Side-chain swaps in a minibinder against a Pseudomonas DUF7683 protein

The target is a DUF7683 domain-containing protein from Pseudomonas.

Target sequence: MKYIIEAFDKKTEFLAFKVNLPDGYDSQLAQIMKWTLLPRGGEGYNMTMDQIAAIEVIAGRPFYDDAHIFQITSKA

Starting binder: GEEEEEEEEEDEEEIMEKIEAALERLREVQAALAAAIASGASSEEIKQLKNNIKGLQLRLRYLKRKLKQKQ

Computed backbone of the complex, before any changes:
Amino acid sequence: MKYIIEAFDKKTEFLAFKVNLPDGYDSQLAQIMKWTLLPRGGEGYNMTMDQIAAIEVIAGRPFYDDAHIFQITSKA
Amino acid sequence: GEEEEEEEEEDEEEIMEKIEAALERLREVQAALAAAIASGASSEEIKQLKNNIKGLQLRLRYLKRKLKQKQ
Repeated sequence: MKYIIEAFDKKTEFLAFKVNLPDGYDSQLAQIMKWTLLPRGGEGYNMTMDQIAAIEVIAGRPFYDDAHIFQITSKA
Repeated sequence: GEEEEEEEEEDEEEIMEKIEAALERLREVQAALAAAIASGASSEEIKQLKNNIKGLQLRLRYLKRKLKQKQ
């Protein structure tokens, strides 16, 4: 499963940019997101600030700004 | 890897399948929220379920917009 962070402009909800996450973090991401129902692909989950901070560590760089809505999504 | 842009070759059928999957997931999370409220779950659990619903709703708006572009 490939995980991608998608940033949507708060005003327009257009997709503005993506951040690809490295492979191999499925279990850690599920723990951070508290997923009881694992993604099947194509779902989008909003993240809290604590979840964003943890996922920025996995991404290897910060990506948060307050002009966008950030979701984690998955692609088979 | 390189930044991969969303491919525009996603066809109408694939987008419709994603919409149906997101709708099914939304119903599942809405039912989980109702059950959590009825059982007196923590405010943190209820907040997370509501956040999941908001995320799926945003996803659905995005997918419906993509579908309209293909039609």

Every structure and every verdict on binding here comes from computation, not measurement.

1. Q: Can swapping Arg59 to Asn, in the binder's second helix, be regarded as beneficial for engaging the target? A: No, it is predicted to be inconsequential. Arg59 forms a salt bridge with the target's Glu6, lies against its Glu43 and Gly44, and hydrogen-bonds to its Gln71. The shorter, neutral Asn only grazes the last three. The contacts do not explain why losing so much costs so little. The starting design remains the best so far.

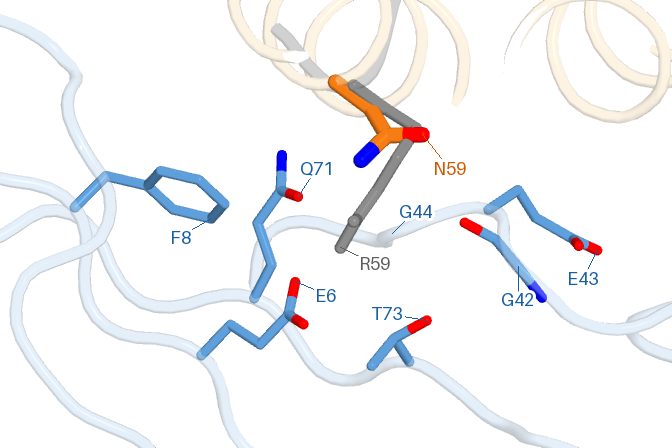
Arg59 to Asn, with the old side chain in gray, the new one in orange, and target residues including Glu6, Glu43, Gly44 and Gln71 in blue. Only one of the repeated predictions is pictured each time, with dashes for its possible hydrogen bonds; the text goes by what most predictions agree on, which may be fewer bonds.

2. Q: Which binds more strongly, a variant swapping the binder's Glu4 to Arg or the best design so far? A: Neither; they look equivalent in the prediction. Position 4 lies in the binder's acidic N-terminal loop, where neither side chain keeps hold of the target, which probably makes its charge unimportant. Binder Arg59 loses its packing against target Gly44 at no evident cost. The swap is not kept.

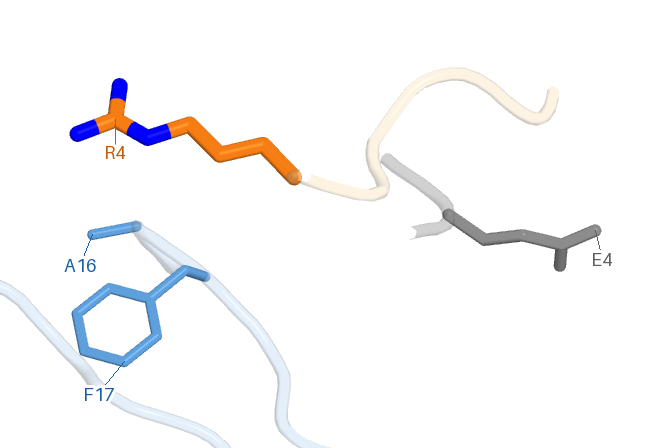
Glu4 to Arg, with the old binder laid onto the new pose and target Ala16 and Phe17 shown.

3. Q: Suppose the same loop takes both Glu2 to Arg and Glu3 to Arg. Is binding predicted to drop? A: No, it is predicted to stay level. Glu2 has no lasting contact, while Arg2 brushes target Lys18, Val19, Asn20 and Arg61. Glu3 skims target Lys18 and Asn20, while Arg3 rests on target Phe17 but comes near the like charge of target Arg61. Packing and repulsion may cancel. Neither swap is kept.

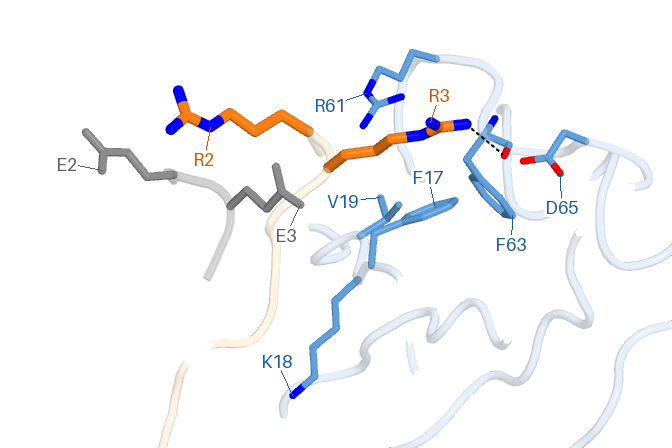
Glu2 to Arg and Glu3 to Arg, with the old binder laid onto the new pose, near target Phe17, Lys18, Val19 and Arg61.

4. Q: Does swapping the binder's Glu3 to Trp benefit engagement of the target? A: No, it makes no real difference to predicted binding. The faint contact of Glu3 with target Lys18 and Asn20 disappears, and the large ring finds no steady partner from this loop. Binder Arg59 trades its packing on target Gly44 for a hydrogen bond to the backbone of target Gly42. The starting design stands.

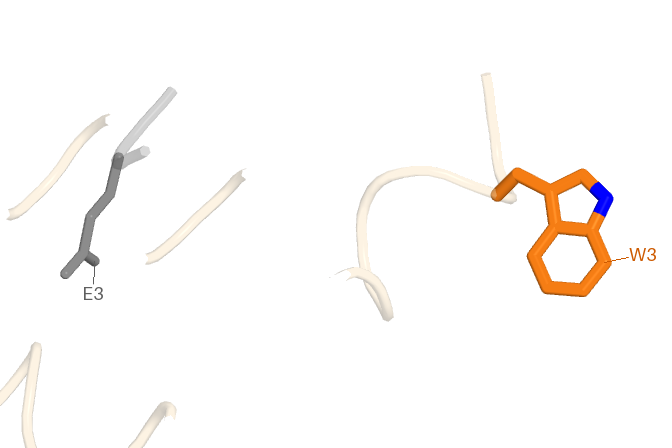
Glu3 to Trp, with the old binder laid onto the new pose and no target residue close enough to draw.

5. Q: Rank a variant with Leu58 to Ala and Arg65 to Met, both in the binder's second helix, against the best design so far. Which binds more strongly? A: The best design so far does, by prediction. Leu58 nestles against target Phe8, Glu13, Ile69 and Gln71, and Arg65 hydrogen-bonds to the backbone of target Glu13. The variant cannot be placed reliably, so its contacts are unknown. Ala offers much less hydrophobic surface and the Met side chain cannot donate that hydrogen bond, so either could be responsible. Both are discarded.

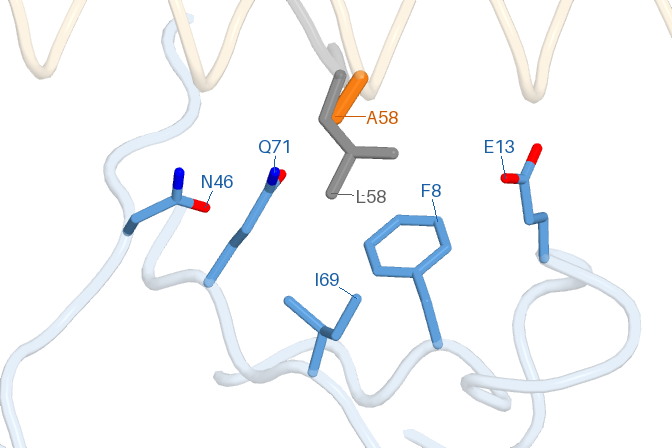
Leu58 to Ala, with target Phe8, Glu13, Asn46, Ile69 and Gln71.

6. Q: Assume Glu28 to His in the binder's first helix and Arg59 to Tyr in its second. Is binding predicted to drop? A: Yes, it is predicted to drop steeply. Glu28 only grazes target Arg40, whereas Arg59 engages target Glu6, Glu43, Gly44 and Gln71. No trustworthy arrangement emerges for the variant. The richer contacts make position 59 the likelier cause, though this pair cannot separate the two swaps. Neither is kept.

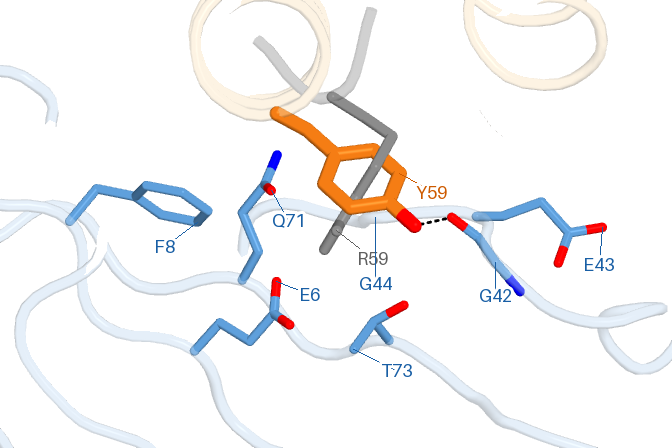
Arg59 to Tyr, with target residues including Glu6, Glu43, Gly44 and Gln71.

7. Q: Can swapping the binder's own Glu6 to Met be counted as beneficial? A: No, modelled binding is about the same. This loop glutamate lightly touches target Leu15 and Lys18, and Met makes no stable contact at all. The glutamate's brush with the lysine therefore seems to contribute little. The swap is set aside.

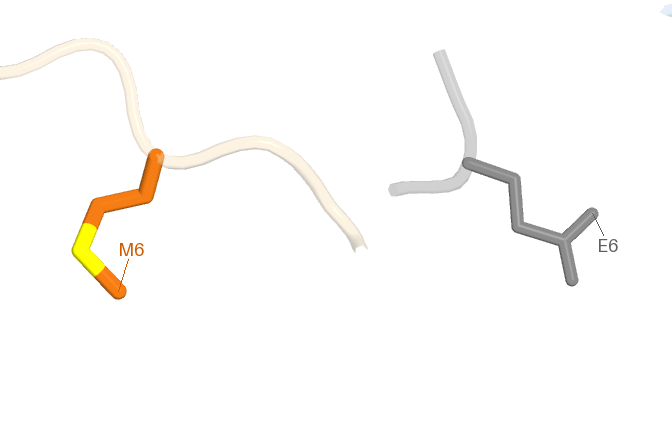
Binder Glu6 to Met, with the old binder laid onto the new pose and no target residue within drawing range.

8. Q: Which binds more strongly, a variant with Glu24 to Arg in the binder's first helix or the best design so far? A: Neither; the predictions are about equal. Glu24 just reaches target Arg40, and Arg24 puts a like charge beside it. Binder Arg59 also gains a hydrogen bond to the backbone of target Gly42. That bond may offset some repulsion, or charge at position 24 may simply matter little. The swap is not kept.

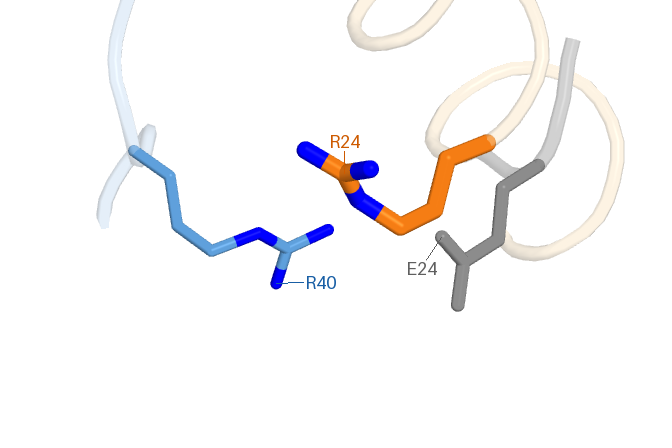
Glu24 to Arg, beside target Arg40.

9. Q: Assume Glu2 to Gln in the binder's loop and Lys68 to Ala in its second helix. Is binding predicted to drop? A: No, it is expected to hold steady. Each swap removes a charge, but neither position has a persistent target contact before or after, which likely explains the indifference. Neither is carried forward.

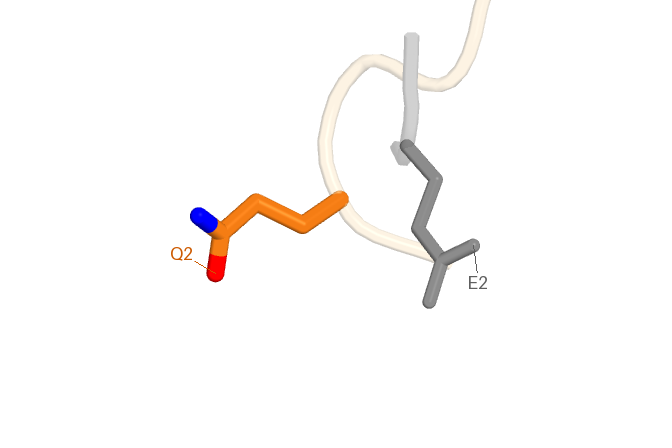
Glu2 to Gln, with no target residue near enough to show.

10. Q: Is swapping Gly1 to Ser, at the binder's N-terminus, beneficial for engaging the target? A: No, it is computed to be inconsequential. Ser adds a small hydroxyl side chain, but like Gly it finds no regular partner on the target. The starting design is still the best so far.

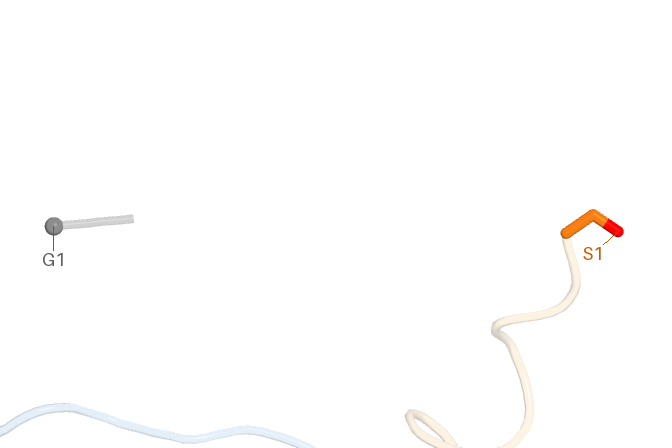
Gly1 to Ser, with the old binder laid onto the new pose and no target residue close enough to draw.

11. Q: Rank Glu4 to Thr in the binder's loop, together with Lys54 to Met in its second helix, against the best design so far. Which binds more strongly? A: Neither; their predicted binding looks alike. Position 4 has no steady contact with either side chain. Lys54 and Met54 both merely skim target Asn46, so the hydrophobic replacement adds no real packing. Both swaps are left behind.

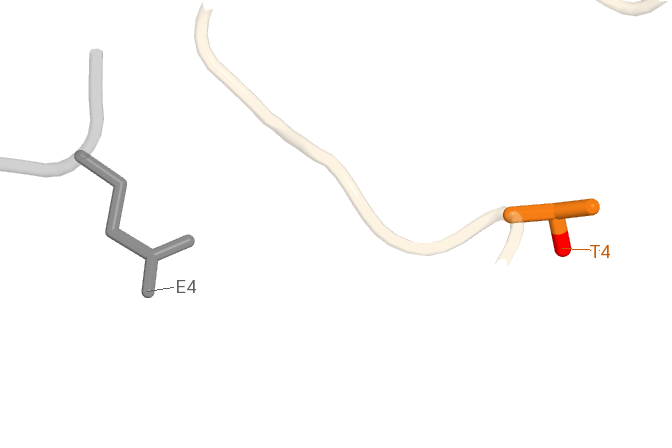
Glu4 to Thr, with the old binder laid onto the new pose and no target residue near enough to show.

12. Q: Suppose Glu24 to Trp is introduced in the binder's first helix. Is binding predicted to drop? A: No, it is predicted to rise sharply. Where Glu24 hardly meets target Arg40, Trp packs against it. An electron-rich ring suits arginine's flat, positive end, which may be why Trp helps where Arg does not. The binder also shifts on the target: its Ala21 now rests on target Glu43, and its Arg59 gains packing on target Gln71 and a hydrogen bond to the backbone of target Gly42. Part of the gain may come from that shift. This variant becomes the best design so far.

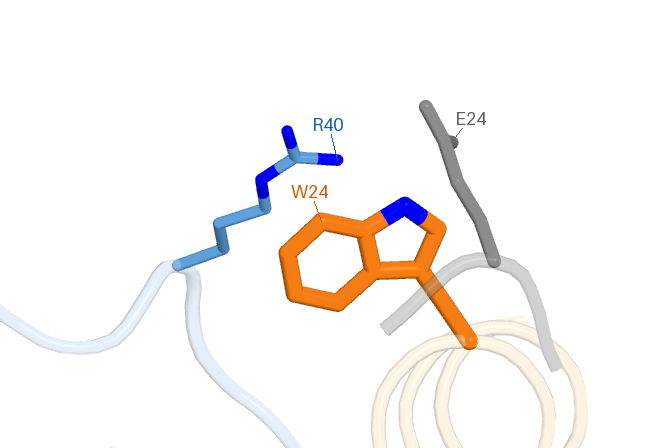
Glu24 to Trp, beside target Arg40.

13. Q: Can Gly55 to Tyr with Arg59 to Lys, both in the binder's second helix, be regarded as beneficial? A: No, the pair is predicted to be highly detrimental. Gly55 hydrogen-bonds through its backbone to target Gln71, and Arg59 reaches target Glu6, Gly42, Gly44, Gln71 and Thr73. The variant has no dependable bound position. A bulky ring in place of glycine may prevent the helix's close approach, and Lys keeps the charge but is less able to spread hydrogen bonds among partners. The blame cannot be apportioned, and both swaps are rejected.

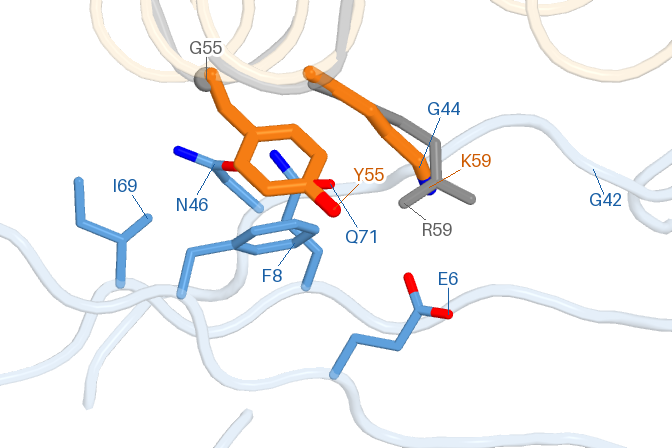
Gly55 to Tyr and Arg59 to Lys, laid onto the earlier design's pose, with target residues including Glu6, Phe8, Asn46 and Gln71.

14. Q: Which binds more strongly, a variant with Gln48 to Trp in the binder's second helix or the best design so far? A: The variant appears stronger in the prediction. Gln48 leans only on the target's Thr48, while Trp spreads across target Asn46, Met47 and Thr48. The broad ring plausibly helps by covering more of this target loop. Trp48 joins Trp24 in the best design so far.

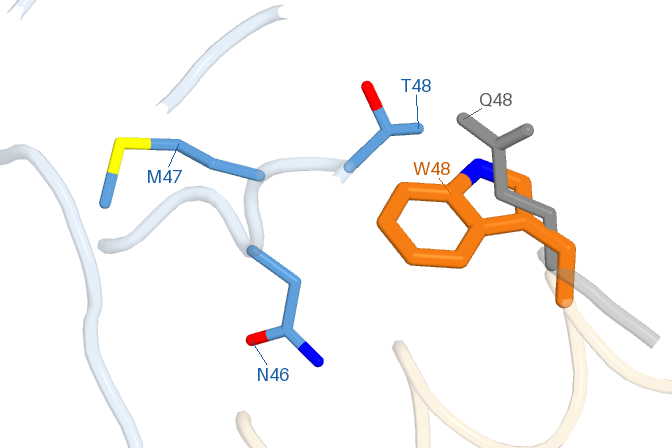
Gln48 to Trp, with target Asn46, Met47 and Thr48.

15. Q: Assume Glu8 to Lys in the binder's loop and Leu56 to Ser in its second helix. Is binding predicted to drop? A: No, it is predicted to rise. Position 8 has no stable target contact either way. Leu56 grazes target Gly44 and Gln71, and the smaller Ser grazes only Gln71. Elsewhere, binder Trp24 gains packing on target Glu43. A smaller residue at 56 might let the surfaces settle together, but the contacts offer no clear explanation, and neither swap can be credited alone. Both are carried forward.

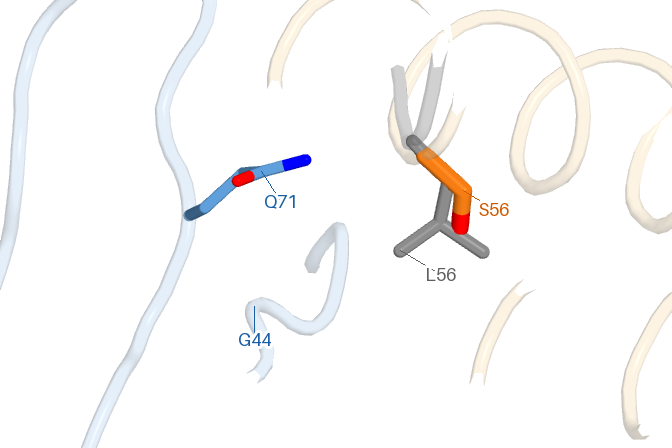
Leu56 to Ser, with target Gly44 and Gln71.

16. Q: Is Ala21 to Asn in the binder's first helix, combined with Trp48 to Gln in its second, beneficial? A: No, predicted binding is essentially unchanged. Ala21 sits against target Gly42 and Glu43, whereas Asn lies on target Arg40 and hydrogen-bonds to the backbone of target Gly41. Returning to Gln48 keeps target Thr48 but gives up Asn46 and Met47. Binder Lys18 gains packing on target Gly42, while binder Asn52 loses it on target Asn46. Gains around position 21 may balance losses around 48. Ala21 and Trp48 stay.

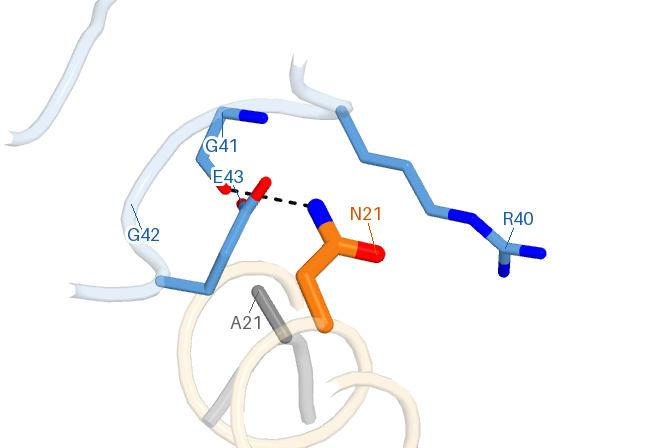
Ala21 to Asn, with target Arg40, Gly41, Gly42 and Glu43.

17. Q: Rank the binder's Arg59 to Tyr, on its own, against the best design so far. Which binds more strongly? A: The best design so far is predicted to bind far more strongly. Tyr lies against target Phe8, Gly42, Glu43 and Gly44 and still hydrogen-bonds to the Gly42 backbone, but it loses the salt bridge to target Glu6 and the hydrogen bonds to target Gln71 and Thr73. Binder Trp24 also comes off target Arg40 and Glu43, and binder Ala21 off target Gly42. Since the small Asn is tolerated in the starting design without the salt bridge, the likelier problem is a rigid ring that displaces the first helix's contacts. Arg59 stays.

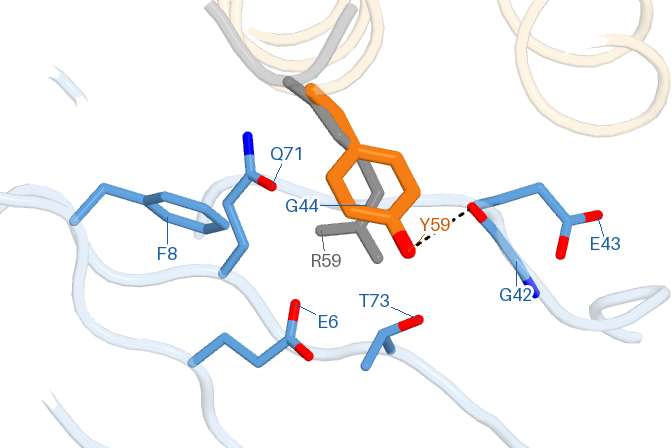
Arg59 to Tyr, with target Glu6, Phe8, Gly42, Glu43, Gly44, Gln71 and Thr73.

The best design overall carries Glu8 to Lys, Glu24 to Trp, Gln48 to Trp and Leu56 to Ser. It is predicted to bind far better than the start, and its interface is modelled with confidence.

Final binder: GEEEEEEKEEDEEEIMEKIEAALWRLREVQAALAAAIASGASSEEIKWLKNNIKGSQLRLRYLKRKLKQKQ

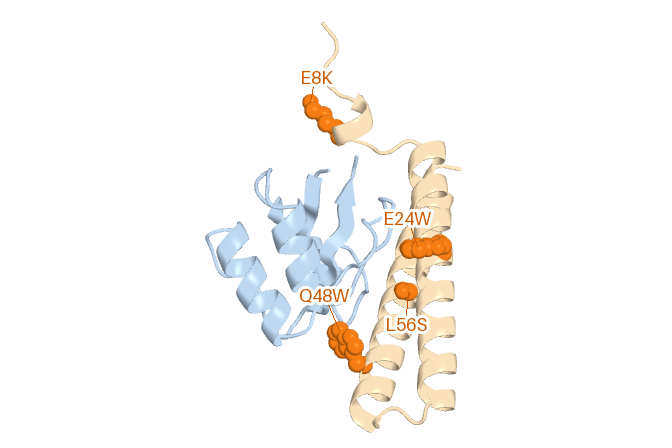
The whole final complex, with the target in pale blue, the binder in pale orange, and side chains that differ from the start as orange spheres.

The predictions favor a binder that lays broad aromatic side chains on the target loop running from Arg40 to Thr48. Trp at binder position 24, against target Arg40 and Glu43, brings the largest gain, and Trp at 48 adds coverage of target Asn46, Met47 and Thr48. Binder Ala21, Arg25, Asn51 and Asn52 meet the same loop.

In the binder's second helix, the favored arrangement has a tiny Gly55 bonded through its backbone to target Gln71, a hydrophobic Leu58 on target Phe8 and Ile69, and a long, flexible Arg59 bonding to target Glu6, Gly42, Gln71 and Thr73. Binder Tyr62 covers target Phe8 and Leu15, while binder Arg61 and Arg65 hold target Glu13. Support for Gly55, Leu58 and Arg65, as for Lys8 and Ser56, comes from paired swaps, and Arg61 and Tyr62 are untested.

The predictions argue against Tyr at 59, against Tyr55 combined with Lys59, and against Ala58 combined with Met65. Swaps at the tip of the binder's N-terminal loop leave predicted binding level, although Glu7, further along, forms a salt bridge with target Lys75 in the final model. The clearest predicted gains come from adding packing where a helix already meets the target lightly, while leaving the central contacts intact.